The binder covered a patch of integrase where a helical stretch lies beside strands and a loop, offering both hydrophobic and positively charged side chains.

Target sequence: MSNISKHYATNKALPEHKRNQVIQSWYEPALRTLSKILAVKEANLRKINRDIKNAAVSRDEFIDALLTDHRTLRHDHASEIITSLYRAGKIRFLGRFIQMNEQGGEV

Starting binder, a 91-residue minibinder: SSPLLRFLRKLRKAVLKKLIKAEKSFAKHLKREEEAQAAEPSKSVDAALEKIGEKVAHDLEMMAGYTNMLRAIMAAEKAVERVLTGEPGAS

Co-folded model of the target and the binder:
């Protein structure tokens, strides 16, 4: 019998389903942050009479906004949330840029 | 006619032309990306998707930069125009 795995299991090692629940709990707050920073881009385009459907934010801008809005988040957690939002169909990538998916899965 | 205002208007026109060009490029590359995503998967389609994605990202970066420049130029034009017409918003 080895206690080494039990020793390390107490250090941020969550079961996969529990970890997924934590990440999914962040979807609504994260999408609220994304909507806010996209709205700024849309407003800038509107001021110069350009198509607001062209609004997008970089991944770095989204991470920075998440860390600003949610001070308990770390960079690696914010990155993981963004990846999870993409896999869930909530956002789309245009290279290193991000847009909201209008037809993303409803939850 | 103010030489400064004439310069700003010329600069705005040049930046707007670049922004419109970047927007047309973005629309073109988005259409290519949609067509490639609908195609049957293959190594050549995957390589094309990666290259198109880089072009889309470049276009968006250019559009963002030109948008910020254009906003700044237009604000400067308005400020100069207010000074030249004697409007009280100059101070």
């Amino acid at each position: 019998m080895s206690n080494i795995s039990k020793h390390y299991a107490t250090n941020k090692a969550l079961p996969e389903h529990k970890r997924n629940q934590v990440i999914q709990s962040w979807y609504e707050p994260a999408l609220r942050t994304l909507s806010k920073i996209l709205a700024v881009k849309e407003a800038n385009l509107r001021k110069i009479n350009r198509d607001i459907k062209n609004a997008a934010v970089s991944r770095d801008e989204f991470i920075d906004a998440l860390l600003t809005d949610h001070r308990t988040l770390r960079h690696d957690h914010a990155s993981e949330i963004i990846t999870s939002l993409y896999r869930a169909g909530k956002i789309r990538f245009l290279g290193r840029f991000i847009q909201m998916n209008e037809q993303g899965g409803e939850v | 006619s103010s030489p400064l205002l004439r310069f700003l208007r010329k600069l705005r026109k040049a930046v707007l032309k670049k922004l419109i060009k970047a927007e047309k490029s973005f629309a073109k590359h988005l259409k290519r990306e949609e067509e490639a995503q609908a195609a049957e998967p293959s190594k050549s389609v995957d390589a094309a998707l990666e290259k198109i994605g880089e072009k889309v990202a470049h276009d968006l970066e250019m559009m963002a930069g030109y948008t910020n420049m254009l906003r700044a130029i237009m604000a400067a034009e308005k400020a100069v125009e207010r000074v030249l017409t004697g409007e009280p918003g100059a101070s």

On the target, the helical side presented Asn44, Lys47, Ile48 and Asn54, with Arg50 in a loop. The other side presented Arg92, Leu94 and Phe97 on strands and Arg96 in a loop. The binder lay against this surface with helices 1 and 2. All structures were predicted, and every binding outcome was inferred from them without measurement. Each mutant was compared with its parent, the best design up to that point.

## Mutant 1: R71L

R71L, on helix 2, raised predicted affinity. Arg71 had hydrogen-bonded to target Asn44 but sat near the like charge of Lys47. Leucine packed against both and against target Ile48, so better packing and less repulsion probably outweighed the lost bond. Binder Ile20 also gained contact with target Arg50, while binder Thr67 left Asn44. R71L was carried forward.

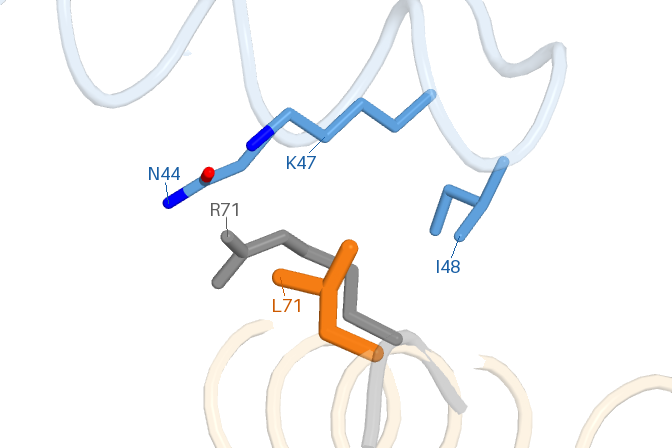
R71L, with the old side chain gray, the new one orange, and target Asn44, Lys47 and Ile48 blue. Dashes in these pictures mark polar contacts in a single prediction; a bond that most other predictions lack is treated as absent in the text.

## Mutant 2: L60R and L71K

With L60R and L71K, predicted affinity was much lower. Leu60 had rested on target Leu94 and Phe97, and Leu71 on the helical side. The mutant could not be placed reliably. Charge probably suited these packing sites poorly, though neither mutation was tested alone.

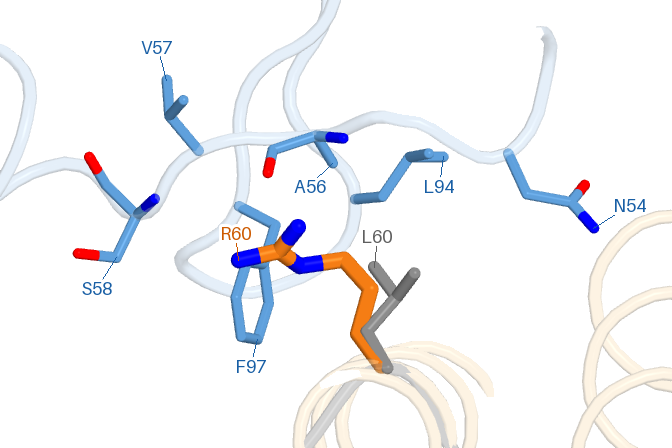
L60R overlaid on the parent's pose, near target Asn54, Leu94 and Phe97.

## Mutant 3: L60W

L60W lowered predicted affinity sharply. Tryptophan kept target Leu94 and Phe97 and also reached Asn54, Ala55 and Ala56. However, binder Val56 lost Leu94, and binder Glu61 lost its salt bridge to target Arg96. The large ring may have pushed its neighbours off their partners.

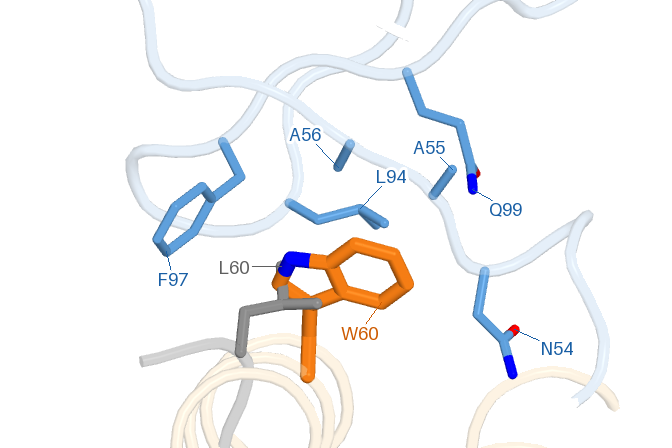
L60W among target Asn54, Ala55, Ala56, Leu94 and Phe97.

## Mutant 4: V56I and K78E

V56I with K78E left predicted affinity about the same. Isoleucine lay against target Leu94 as valine had, and position 78 made no lasting target contact with either charge. Neither mutation was kept.

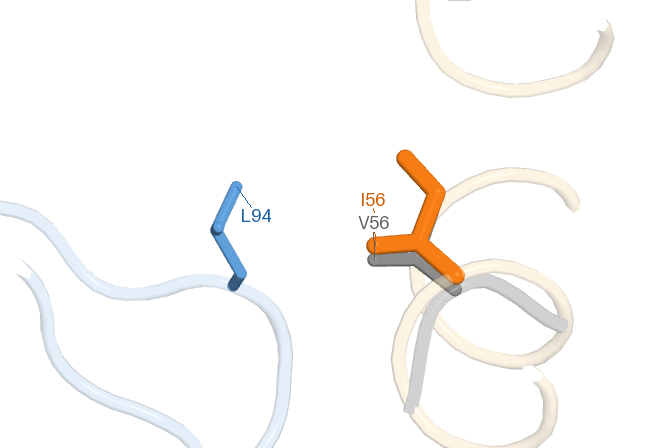
V56I beside target Leu94.

## Mutant 5: E23K

Predicted affinity fell steeply with E23K. Glu23, on helix 1, had formed a salt bridge with target Arg50, and no dependable binding arrangement emerged without it. Lysine presumably turned an attraction into a repulsion.

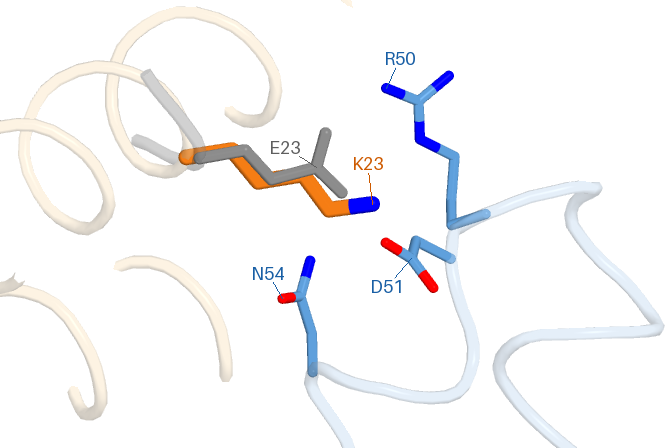
E23K overlaid on the parent's pose, near target Arg50, Asp51 and Asn54.

## Mutant 6: I20M and M74I

I20M and M74I together made little difference to predicted affinity. Binder Ile20 had packed against target Arg50, and binder Met74 against target Ile48. Their replacements only grazed those partners, suggesting that both contacts were secondary. The parent was retained.

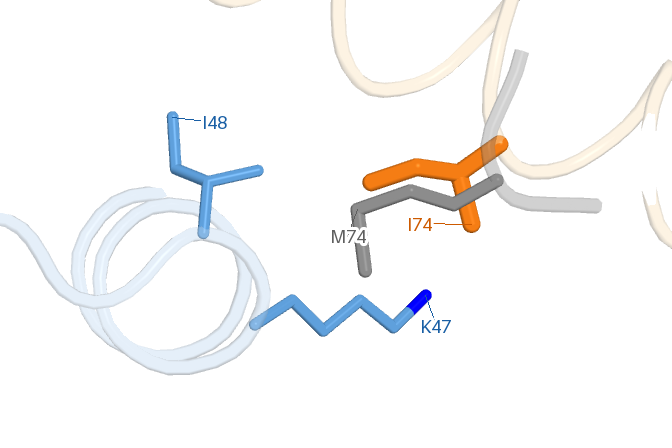
M74I near target Lys47 and Ile48.

## Mutant 7: T67S

After T67S, predicted affinity was essentially unchanged. Threonine had leaned on target Ile48, whereas serine only brushed Ile48 and Leu45. The missing methyl group apparently contributed little, and the parent kept Thr67.

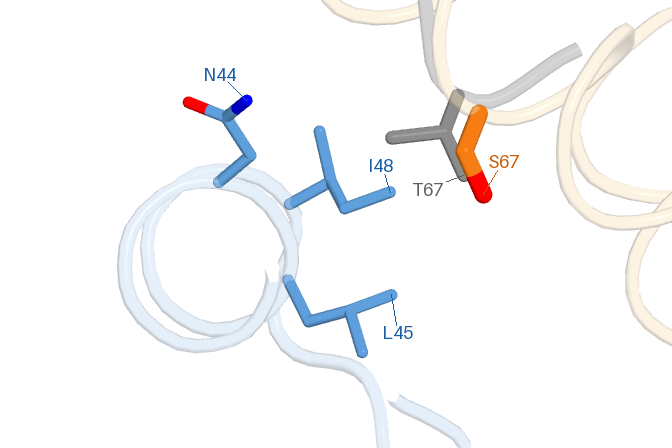
T67S with target Asn44, Leu45 and Ile48.

## Mutant 8: E33Y and L71Y

E33Y plus L71Y gave far lower predicted affinity. Glu33 had hardly reached target Leu94, while Leu71 had fitted against target Asn44, Lys47 and Ile48. The modelled complex was too uncertain to show new contacts. A tyrosine may have crowded either site, but the two effects could not be separated.

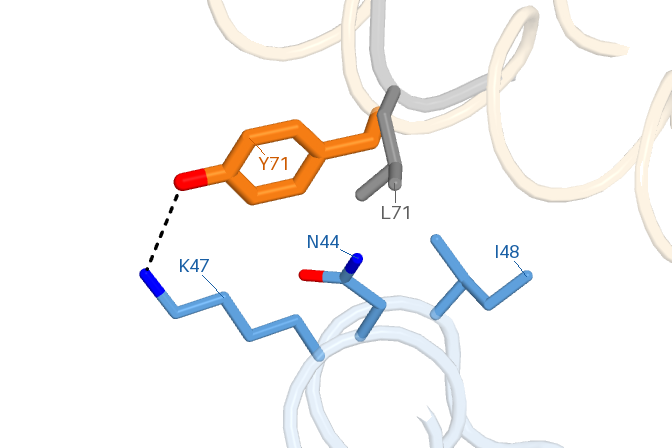
L71Y with target Asn44, Lys47 and Ile48.

## Mutant 9: E23Y

E23Y greatly lowered predicted affinity. Tyrosine removed the charge that had paired with target Arg50, and the binder's position became uncertain. An aromatic ring can stack with arginine, but it appeared to be no substitute here.

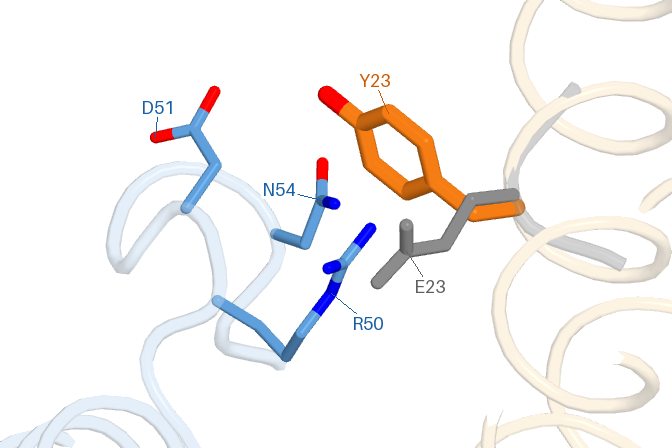
E23Y overlaid on the parent's pose, near target Arg50, Asp51 and Asn54.

## Mutant 10: E23Q and V56A

Combining E23Q with V56A left predicted affinity much lower, with no trustworthy model of the complex. Glutamine kept the shape of Glu23 without the charge that complemented target Arg50, and alanine shortened a side chain that had touched target Leu94. The lost charge was a likely cause, though V56A may have contributed.

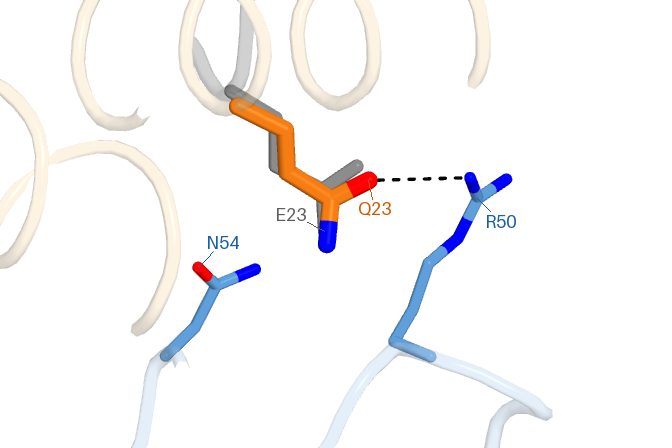
E23Q with target Arg50 and Asn54.

## Mutant 11: E23N and E61Y

Predicted affinity was far lower for E23N with E61Y. These mutations removed the acidic partners of target Arg50 and Arg96, one on each side of the site. No reliable pose was found, and each mutation's share of the loss remained unknown.

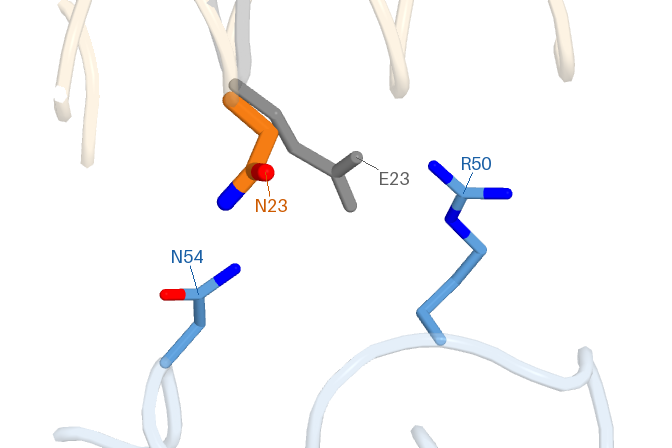
E23N overlaid on the parent's pose, near target Arg50 and Asn54.

## Mutant 12: E61K

E61K caused a large drop in predicted affinity. Glu61 had formed a salt bridge with target Arg96 and packed against both it and Phe97. Lysine held no stable contact with the target, probably because Arg96 repelled it.

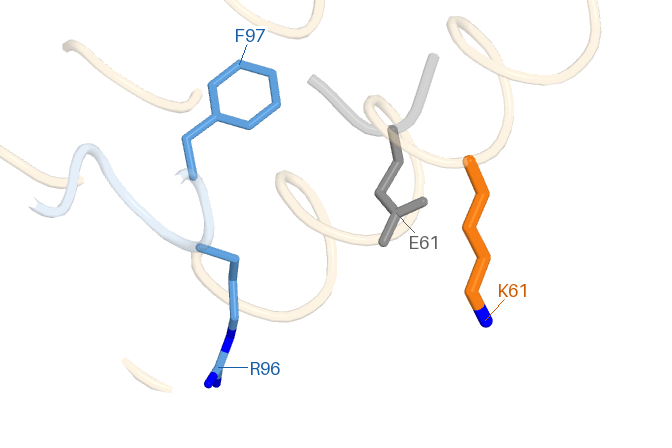
E61K with target Arg96 and Phe97.

## Mutant 13: E33L

Predicted affinity was higher with E33L. Where glutamate had only skimmed target Leu94, leucine packed against it, plausibly a better match for that nonpolar side chain. Binder Glu34 also gained a salt bridge to target Arg92, and binder Ala57 settled against target Arg96 and Phe97. This mutant became the parent.

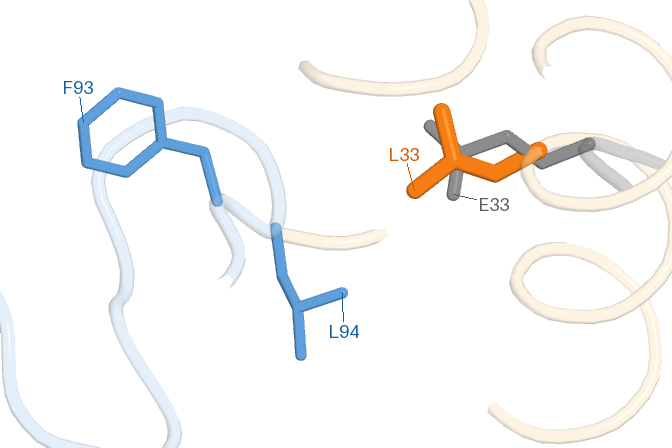
E33L beside target Phe93 and Leu94.

## Mutant 14: G53I and V56M

G53I with V56M lowered predicted affinity. Gly53 had scarcely met target Leu94 and Gly95, while Val56 already lay against Leu94. Both new side chains packed on Leu94, but binder Leu33 lost it, and binder Glu34 and Ala57 lost target Arg92 and Arg96, respectively. The added bulk seemed to displace the contacts gained with E33L.

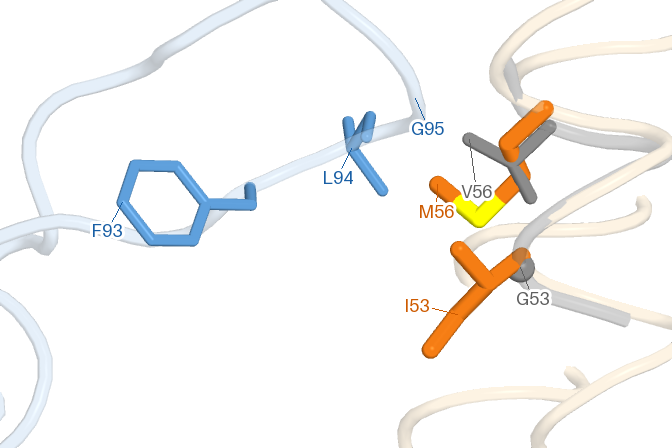
G53I and V56M near target Phe93, Leu94 and Gly95, with the parent overlaid on the mutant's pose.

## Mutant 15: A57T and L70I

A57T and L70I together gave higher predicted affinity. Threonine kept alanine's packing against target Arg96 and Phe97 and added a hydrogen bond to the Arg96 backbone. Ile70 touched target Ile48 as leucine had. Binder Leu60 lost its packing on target Ala56, and binder Glu61 lost its packing on Arg96 but kept the salt bridge. The new hydrogen bond was a plausible source of the gain, although neither mutation was isolated. Both were carried forward.

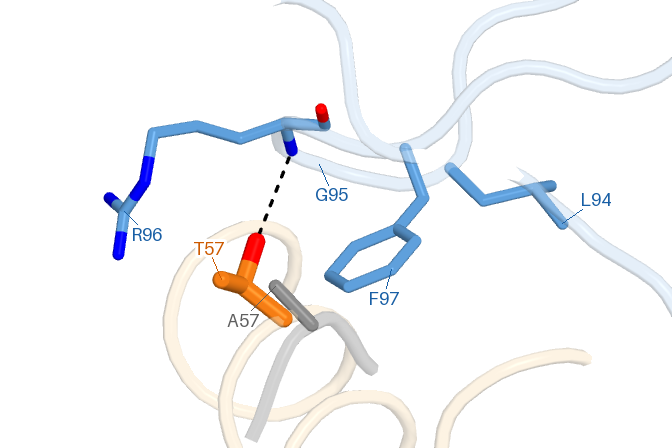
A57T with target Leu94, Gly95, Arg96 and Phe97.

## Mutant 16: F26V and E61P

With F26V and E61P, predicted affinity fell far below the parent's. Phe26 had spanned target Asn54 and Leu94, whereas valine only brushed Asn54. Pro61 kept target Phe97 but lost the Arg96 salt bridge, and may also have strained helix 2. New packing of binder Leu30 on target Leu94 and binder Thr67 on target Asn44 did not compensate.

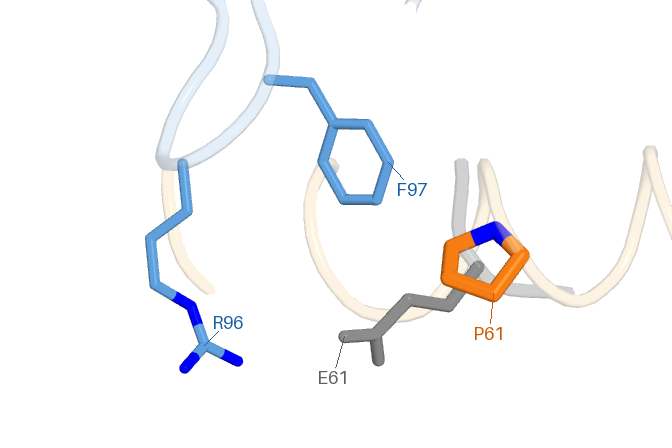
E61P with target Arg96 and Phe97.

## Mutant 17: I70Y

I70Y left predicted affinity roughly level. Tyrosine rested on target Ile48 as isoleucine had, so the position seemed to have room for a ring without benefiting from one. Ile70 stayed.

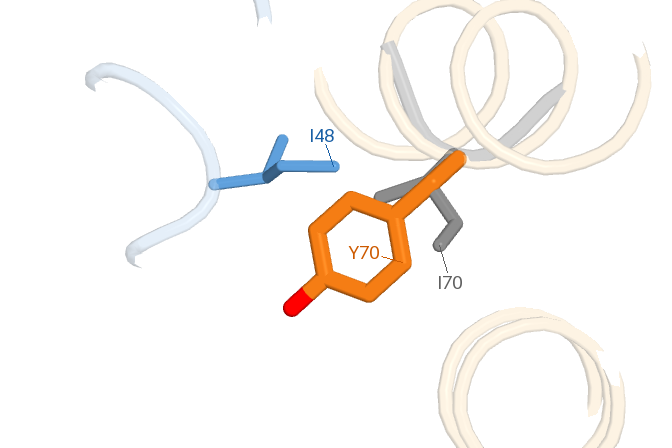
I70Y beside target Ile48.

## Mutant 18: M63I and T67V

Predicted affinity hardly moved with M63I and T67V. Ile63 gave up methionine's contact with target Asn54, while Val67 kept threonine's contact with target Ile48. Neither the methionine contact nor the threonine hydroxyl appeared essential, and the mutations were not kept.

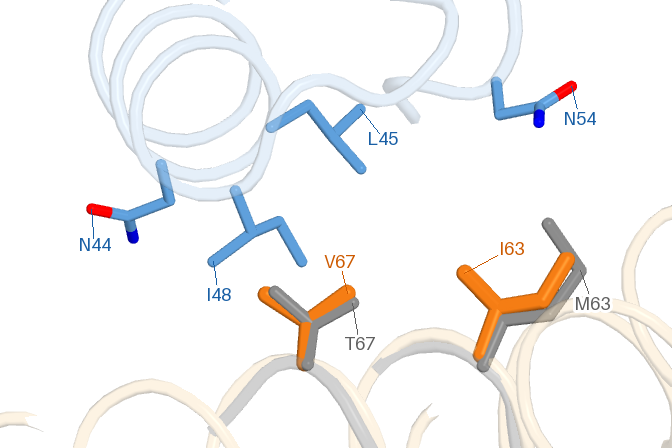
T67V and M63I with target Asn44, Leu45, Ile48 and Asn54.

## What the predictions favored

The best design was mutant 15, carrying E33L, A57T, L70I and R71L. Its predicted affinity was much higher than that of the starting binder, and its interface was modelled with confidence.

Final sequence: SSPLLRFLRKLRKAVLKKLIKAEKSFAKHLKRLEEAQAAEPSKSVDAALEKIGEKVTHDLEMMAGYTNMILAIMAAEKAVERVLTGEPGAS

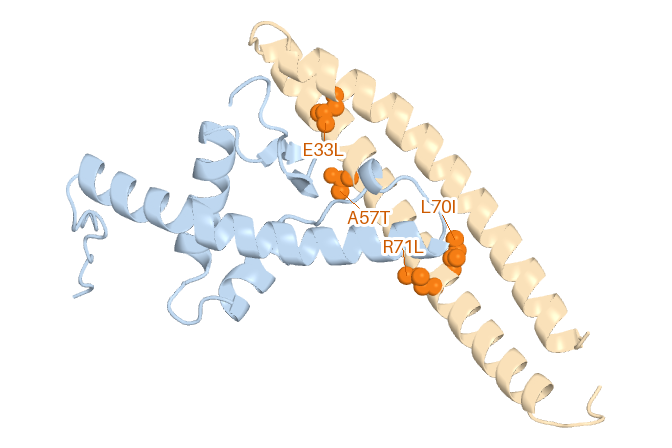
The final complex, with the target pale blue, the binder pale orange and side chains that differ from the start as orange spheres.

The predictions favored acidic residues opposite the target's arginines, above all binder Glu23 at Arg50 and binder Glu61 at Arg96. Every mutant that replaced either had much lower predicted affinity. Binder Glu34 paired with target Arg92 but was never mutated.

Around target Leu94 and Phe97, the predictions favored moderately sized hydrophobic side chains at binder positions 33, 56 and 60, alongside Phe26 and a Thr57 able to bond to the target backbone. At target Lys47 and Ile48, leucine was preferred to arginine at binder position 71, while positions 20, 63, 67, 70 and 74 tolerated the substitutions tried. The changes to avoid were loss of Glu23 or Glu61, positive charge facing the target's basic residues, and substantial extra bulk around target Leu94, where new contacts came at the expense of existing ones.